Interviewer: The target is a bacterial metallopeptidase family protein: MPHPKLLRLAETEVERARGQLPEEVRAASEECLVTYEDIEDALEEDDELPDDLLGLFEGYNRMDPLPAGPADMPRIRLFLDNLWDYASGDEHQYRKEVRVTWLHELGHYLGWGEEEIEALGLG

The starting nanobody, numbered sequentially along its chain: EVQLVESGGGVVQPGGSLRLSCVASRIIVGEKLMAWYRQTPGNQRDWLATITSSGRLFYADSVKGRFTVSRDNAKNTVYLQMNSLRPEDTALYYCRDFLSSYWGQGTLVTVSS

The predicted pose of the binder on its target:
């Protein structure tokens, strides 16, 4: 289970970042479930995952044929313990890394390259 | 079904200009986020430019200052004005509605001396 402070900061930052997107992109971003996790819990379910992941997009994206039923709903997983470690325990840097990671994974859902999602995510 | 028809491609000298058109049916381009991409053989499609329903414009660094995206809602058409063309701009060009998985056939632009 993620630390309550890290969870609260990440949820707030994702919602802030979502609010800054162009309306069409914001609406599409709501189609992806966001889960806030610890990498240790994720590794218990799937030990093939890299243990240093910051985020992960799973499920079908807008560019691919739908692969299966409702169990494959698109989601963005954020690994808050790894994000905190990557930020060296700095709250300001942690919030930046949460935002950057979430936008990166959203790009995978949209079928967009890094430049496209960064431009529309910052604009 | 959504349909997008790209046109206006052709052969042009370096430094030249072309204007590409994307005529849409079954969607209203003025209500959508519309974007232009290009693709060379063996490579992924590269994003070039986006126009939002509110008229905000976004460009990739490689084309900023040279390409301009615009639209004509009365003709349900999106345009890409390409100036100062370079051999590296040679590609198959596509437009896309953000919410659609549809890709048209594209229009070929060749920049060569």
């Amino acid at each position: 289970m993620p630390h309550p402070k890290l969870l609260r900061l990440a949820e707030t930052e994702v919602e802030r970042a979502r609010g800054q997107l162009p309306e069409e992109v914001r609406a599409a971003s709501e189609e992806c479930l966001v889960t806030y996790e610890d990498i240790e819990d994720a590794l218990e379910e799937d030990d093939e995952l890299p243990d240093d992941l910051l985020g992960l997009f799973e499920g079908y994206n807008r560019m691919d044929p739908l692969p299966a039923g409702p169990a494959d709903m698109p989601r963005i997983r954020l690994f808050l313990d790894n994000l905190w470690d990557y930020a060296s325990g700095d709250e300001h840097q942690y919030r930046k890394e949460v935002r950057v990671t979430w936008l990166h994974e959203l790009g995978h859902y949209l079928g967009w390259g890094e430049e496209e999602i960064e431009a529309l995510g910052l604009g | 079904e959504v349909q997008l028809v790209e046109s206006g491609g052709g052969v042009v000298q370096p430094g030249g200009s072309l204007r590409l058109s994307c005529v849409a049916s079954r969607i209203i381009v003025g209500e959508k986020l519309m974007a232009w991409y290009r693709q060379t053989p063996g490579n992924q499609r590269d994003w070039l430019a986006t126009i939002t329903s509110s008229g905000r414009l976004f460009y990739a660094d490689s084309v900023k200052g040279r390409f301009t995206v615009s639209r004509d809602n009365a003709k349900n058409t999106v345009y890409l004005q390409m100036n100062s063309l370079r051999p590296e701009d040679t590609a198959l060009y596509y437009c896309r509605d953000f919410l659609s998985s549809y890709w048209g056939q594209g229009t070929l632009v060749t920049v060569s001396s």

Every structure and outcome here is a computed prediction, not a measurement.

What does L33I+L99I do to the nanobody?

Designer: It scores below the starting design, which remains the incumbent. Binder L33, in CDR1, originally packs against target E24, and L99, in CDR3, against target R62. Isoleucine branches closer to the backbone and may fit less easily, but the model cannot place this variant reliably.

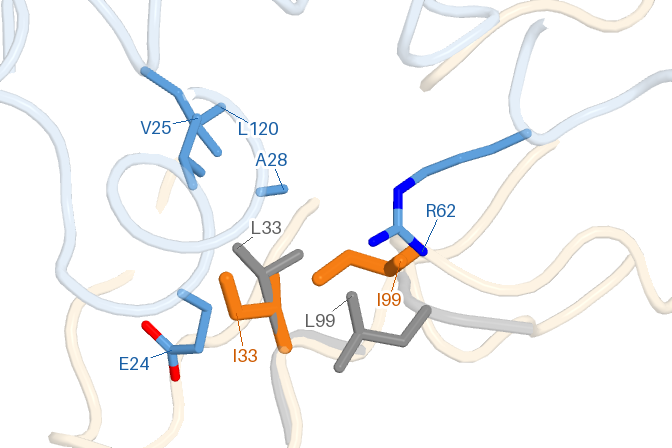
L33I+L99I overlaid on the earlier pose near target E24 and R62, with old side chains gray, new ones orange and target residues blue. These views use one predicted model apiece and draw its polar contacts as dashes; the text goes by what most predictions agree on, which may be fewer bonds.

Interviewer: And T52V+L99V?

Designer: This pair is expected to enhance affinity greatly and becomes the incumbent. In CDR2, valine keeps threonine's contact with target P22, and being nonpolar may suit that ring better. V99 only grazes target R62, while binder F98 now packs there and L33 gains a backbone hydrogen bond to target E24. Neither change can take the credit alone.

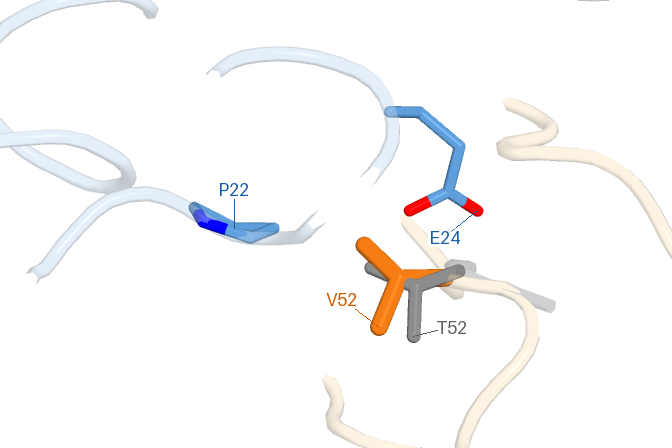
T52V beside target P22 and E24.

Interviewer: What about V52F+S53R+S100I?

Designer: It comes out far behind in the prediction, with no dependable pose. In the incumbent, V52 rests on target P22, S53 hydrogen-bonds to target E24, and S100 in CDR3 brushes target M63. All the replacements are larger, so crowding is plausible.

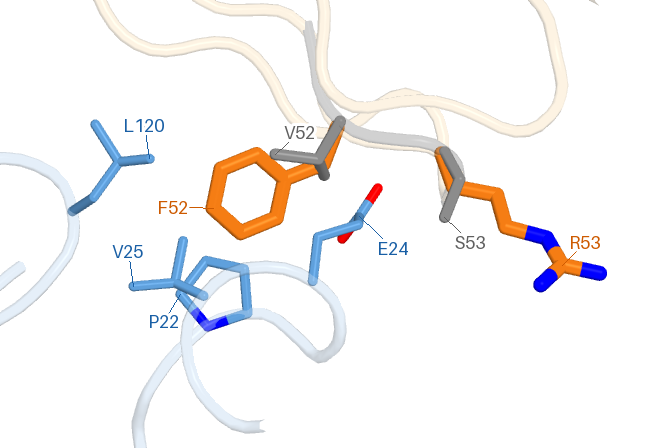
V52F+S53R overlaid on the earlier pose near target P22 and E24.

Interviewer: How does S53G+V99L fare?

Designer: It is predicted to destabilize the complex. Glycine keeps the backbone hydrogen bond to target E24 but gives up serine's additional one, and binder L33 loses its bond to E24 too. Leucine, like valine, hardly reaches target R62, so little seems to offset those losses.

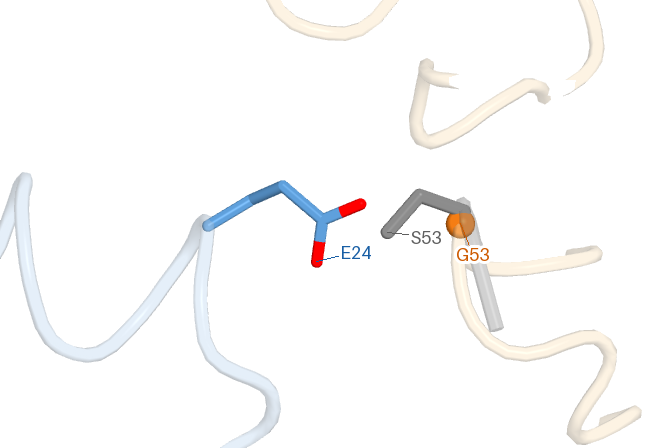
S53G beside target E24.

Interviewer: And V99L alone?

Designer: It is far less likely to bind, by the model, and its placement is uncertain. Valine's faint contact with target R62 doesn't explain this. With the rest of the incumbent unchanged, the longer leucine may be hard to accommodate.

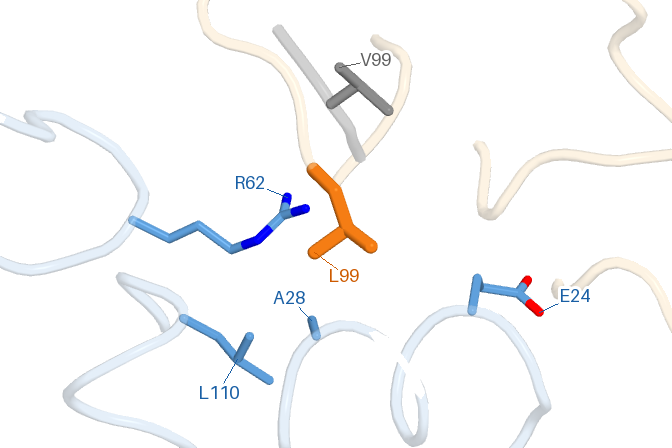
V99L near target E24, A28, R62 and L110.

Interviewer: What happens with S53A+R56L in CDR2?

Designer: The variant scores below the incumbent. S53's hydrogen bonds to target E24 disappear, as does R56's light touch on target P22, and neither replacement finds a steady partner. Binder L33 also stops packing on E24, so a looser hold on that glutamate may be the cost.

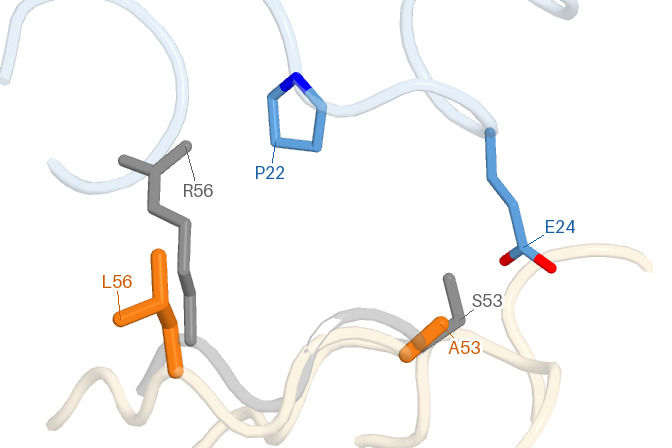
S53A+R56L near target P22 and E24.

Interviewer: Take L33G+S101R.

Designer: That is expected to reduce affinity sharply, and no clear pose emerges. L33 packs against target E24 and W112, and S101 in CDR3 against target M63. Glycine removes a hydrophobic side chain while arginine adds bulk and charge; either could be responsible.

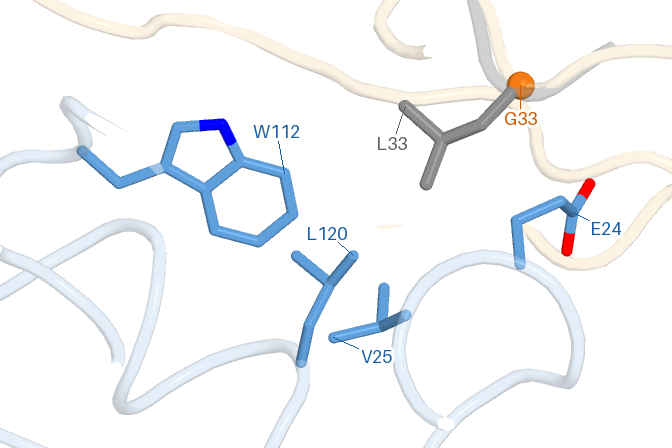
L33G overlaid on the earlier pose near target E24 and W112.

Interviewer: What about S53G+F98S+V99L?

Designer: It comes out ahead in the prediction and is the new incumbent. F98 in CDR3 lay across target E24, A28, R62, L110 and W112. The small serine instead packs on W112 and makes a backbone hydrogen bond to it. L99 now packs against E24 and W112 and takes over the backbone bond to R62, while G53 retains its backbone bond to E24. Binder L33 leaves E24 and, with T50, meets target L120, while R96 loses its packing on target M63.

S53G+V99L fell behind without F98S, so that change makes the difference in this combination. Removing the ring probably gives leucine room to settle.

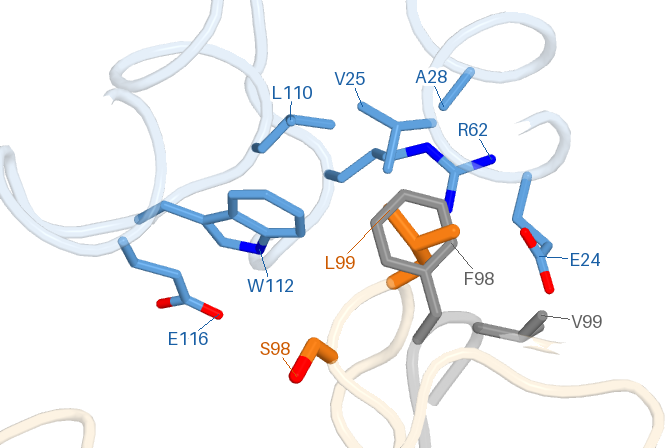
F98S+V99L among target E24, R62, L110 and W112.

Interviewer: How about L99A+S101N?

Designer: It scores far below the incumbent. Alanine still touches target E24 but loses leucine's packing on W112 and backbone bond to R62. N101 lies against R62, where serine skimmed target M63. Other contacts shift: binder L33 trades target L120 for E24 and V25, G53 releases E24, and R96 bonds to the backbone of target L110. Alanine may be too short to hold the loop in place, though the changes are tested together.

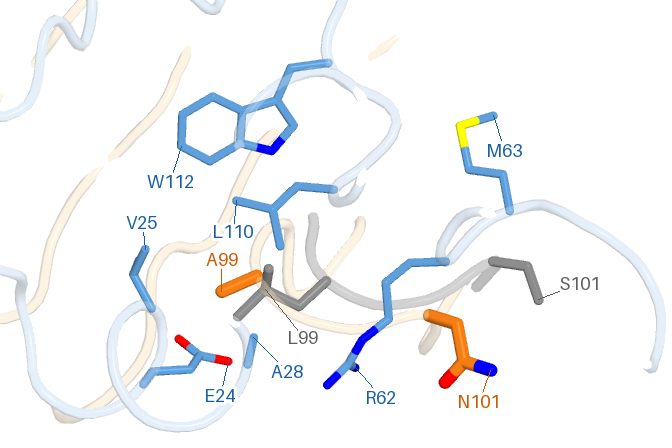
L99A+S101N near target E24, R62, M63 and W112.

Interviewer: And L33F+L99G?

Designer: The pair is predicted to destabilize the complex severely, leaving no trustworthy pose. Both binder leucines pack against target W112. Swapping one for a rigid ring and stripping away the other probably disrupts that hydrophobic cluster.

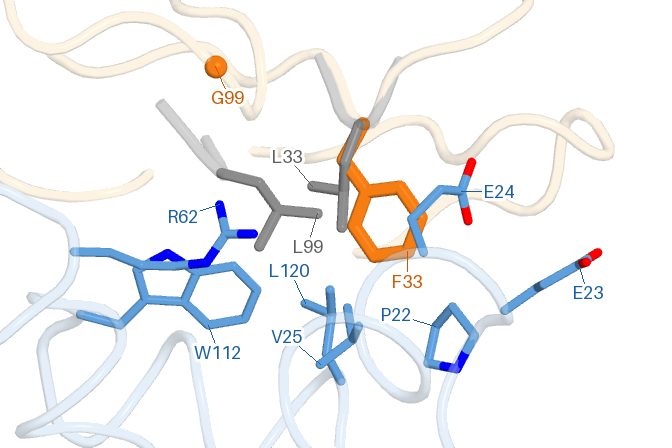
L33F+L99G overlaid on the earlier pose near target E24, W112 and L120.

Interviewer: What does K32W in CDR1 do?

Designer: It makes the nanobody much less likely to bind, by the model, which cannot settle on a pose. The lysine scarcely meets target E24, so direct contacts offer little explanation. Losing positive charge near an acidic target, or distorting CDR1, might matter.

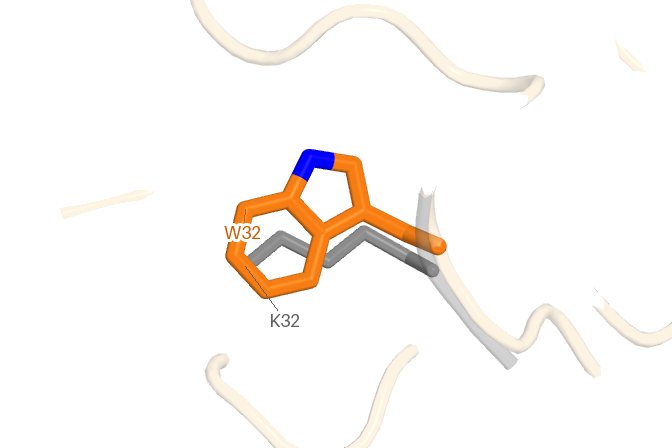
K32W overlaid on the earlier pose, with no target residue close enough to draw.

Interviewer: And F58K in CDR2?

Designer: It is expected to reduce affinity. Phenylalanine covers target P22, A119 and L120. Lysine keeps the latter two and hydrogen-bonds to the backbone of target G123, but P22 is lost, and binder L33 comes off L120. A broad ring seems to serve this nonpolar patch better than a flexible, charged chain.

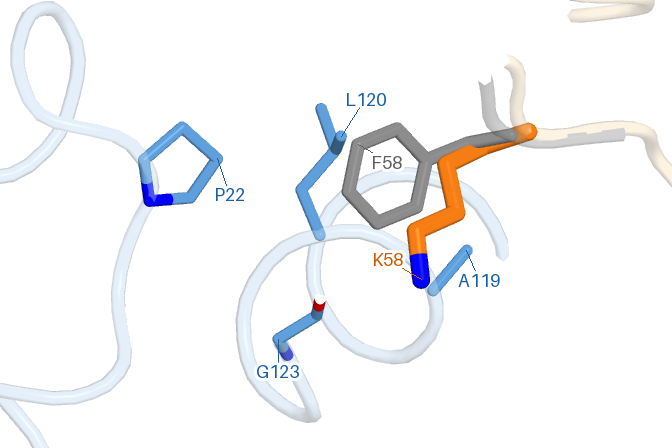
F58K near target P22, A119, L120 and G123.

Interviewer: What about S98K+L99V+S100T?

Designer: In the prediction it falls far behind, with no reliable placement. It alters both CDR3 residues that hold target W112, plus S100 at the edge of target M63. Valine helped form an earlier incumbent beside F98, but may be too short here, and lysine may crowd the loop.

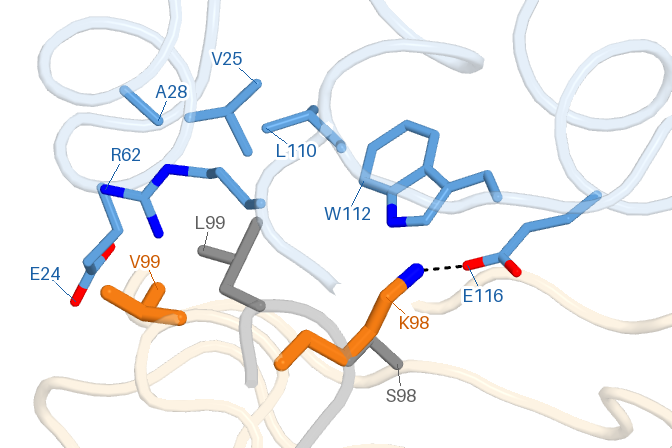
S98K+L99V near target E24, R62 and W112.

Interviewer: And S101N by itself?

Designer: It is predicted to stabilize the complex and is carried forward as the incumbent. Serine only brushes target M63, whereas asparagine packs against it and hydrogen-bonds to its backbone. The longer amide seems well suited to reaching that loop. This also points to L99A as the likely liability in the earlier pair.

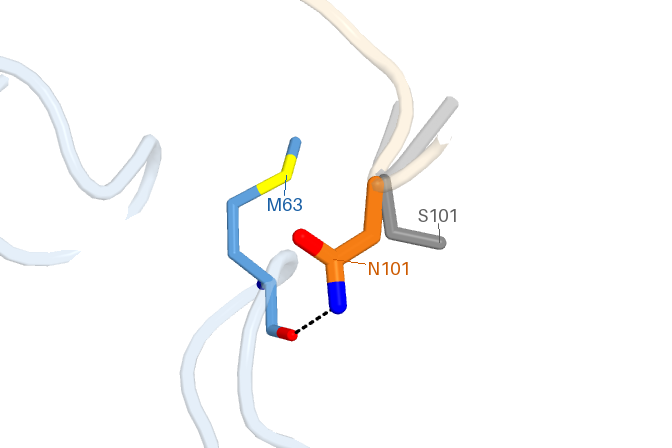
S101N beside target M63.

Interviewer: How does R96Y+S98Y+L99I fare in CDR3?

Designer: It scores well below the incumbent, and its pose is unresolved. R96 has only a glancing contact with target M63, but S98 and L99 pack on target W112 and make backbone bonds to W112 and R62, respectively. Added rings and a differently branched side chain could upset that fit.

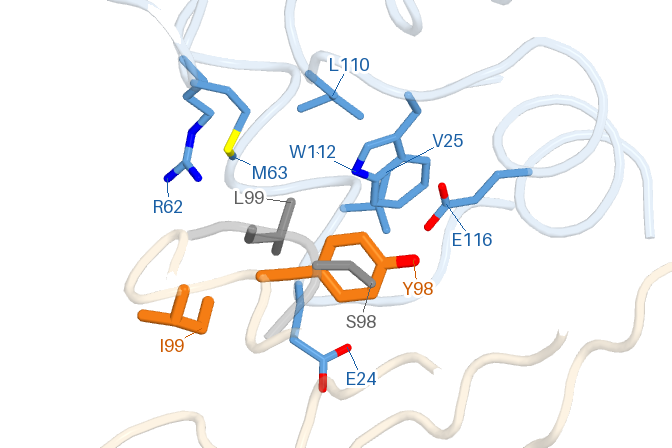
S98Y+L99I overlaid on the earlier pose near target R62 and W112.

Interviewer: And G53Y?

Designer: Binding is less likely, by the model. Tyrosine preserves the backbone hydrogen bond to target E24 and adds packing against it, so the contacts don't explain the decline. Glycine's backbone freedom may be useful in this CDR2 loop.

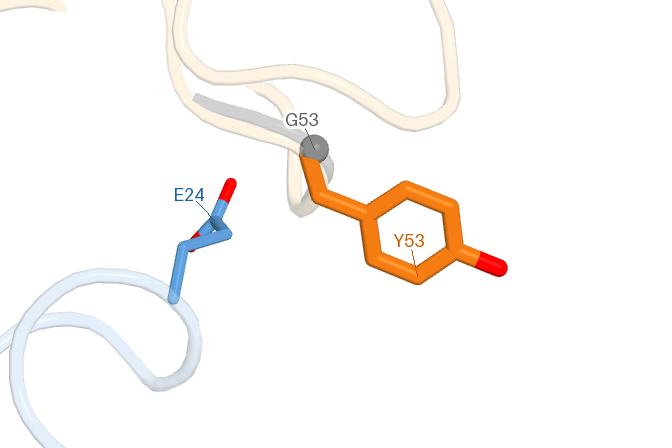
G53Y beside target E24.

Interviewer: What about L33K?

Designer: A large drop in affinity is expected, and the model finds no firm pose. Leucine sits against target W112 and L120. Lysine would put a charge among those hydrophobic side chains, which is probably costly even with target E24 nearby.

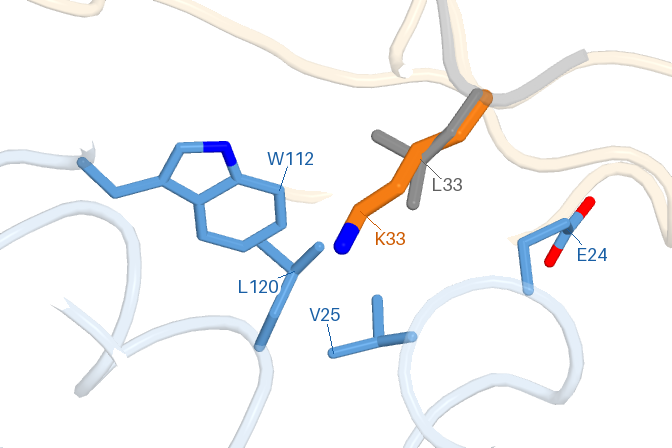
L33K overlaid on the earlier pose near target E24, W112 and L120.

Interviewer: And L33M+S100L+N101F?

Designer: It comes out a long way behind in the prediction. Methionine keeps target W112 and L120 and adds V25, but L100 has no steady partner, and F101 packs on target M63 without asparagine's hydrogen bond. Binder T50 also loses L120, and L99 loses W112. The extra hydrophobic bulk apparently fails to compensate, though no single change can be blamed.

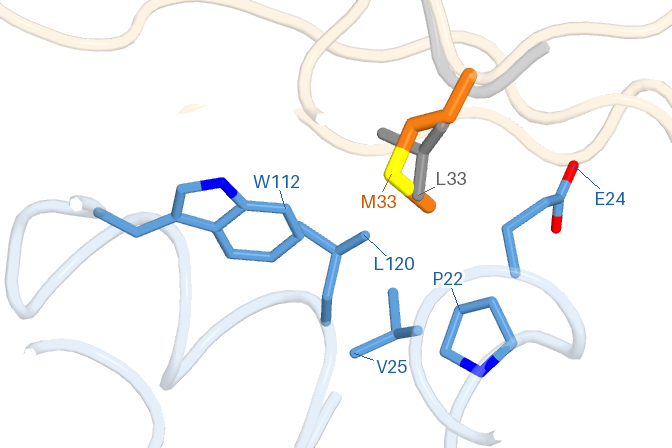
L33M near target V25, W112 and L120.

Interviewer: What does V52L+F58H give?

Designer: The pair scores below the incumbent. Leucine maintains valine's contact with target P22, but histidine keeps only L120 from phenylalanine's patch, losing P22 and A119. Binder L33 and W47 also slip off L120. As with F58K, a more polar residue may cover this surface poorly, although V52L could contribute.

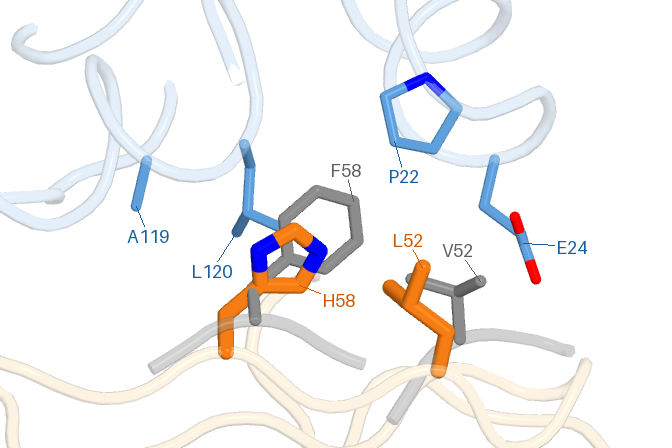
V52L+F58H near target P22, A119 and L120.

Interviewer: Which design is best overall?

Designer: The one carrying T52V+S53G+F98S+S101N, with position 99 back at leucine. It scores far above the start, and its modelled interface is confident.

Its sequence is: EVQLVESGGGVVQPGGSLRLSCVASRIIVGEKLMAWYRQTPGNQRDWLATIVGSGRLFYADSVKGRFTVSRDNAKNTVYLQMNSLRPEDTALYYCRDSLSNYWGQGTLVTVSS

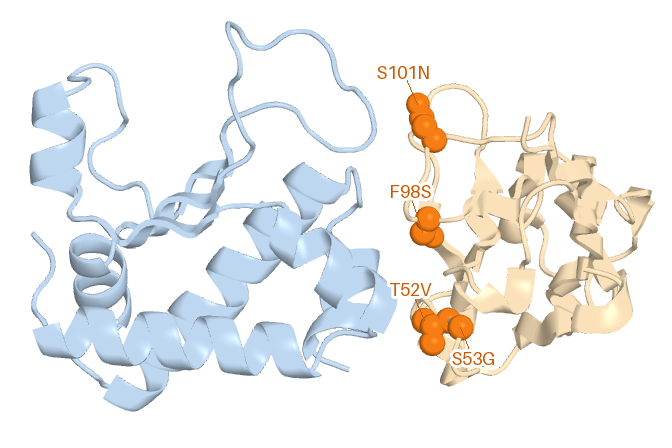
The final complex, with the target pale blue, the binder pale orange and side chains that differ from the start as orange spheres.

Interviewer: What does this target want from a binder?

Designer: The predictions favor hydrophobic cover for target W112 and the patch formed by P22, A119 and L120. On the binder, that means leucine at 33 and 99, valine at 52 and phenylalanine at 58, supported by T50 and framework W47. Leucine at 99 is favored with a small serine at 98, so those positions should be chosen together.

Hydrogen bonds complete the modelled fit: binder G53, S98 and L99 make backbone bonds to target E24, W112 and R62, respectively, and asparagine at 101 reaches the backbone of target M63. Framework Y37 bonds to target E116, and D61 to E115 despite their like charges, though neither binder position is varied.

The predictions disfavor lysine at 33 or 58, tryptophan at 32 and tyrosine at 53. Variants that shorten L99 or enlarge S98 in this arrangement also fall behind, although always alongside other changes. Side chains that fit their neighbors are favored over added bulk.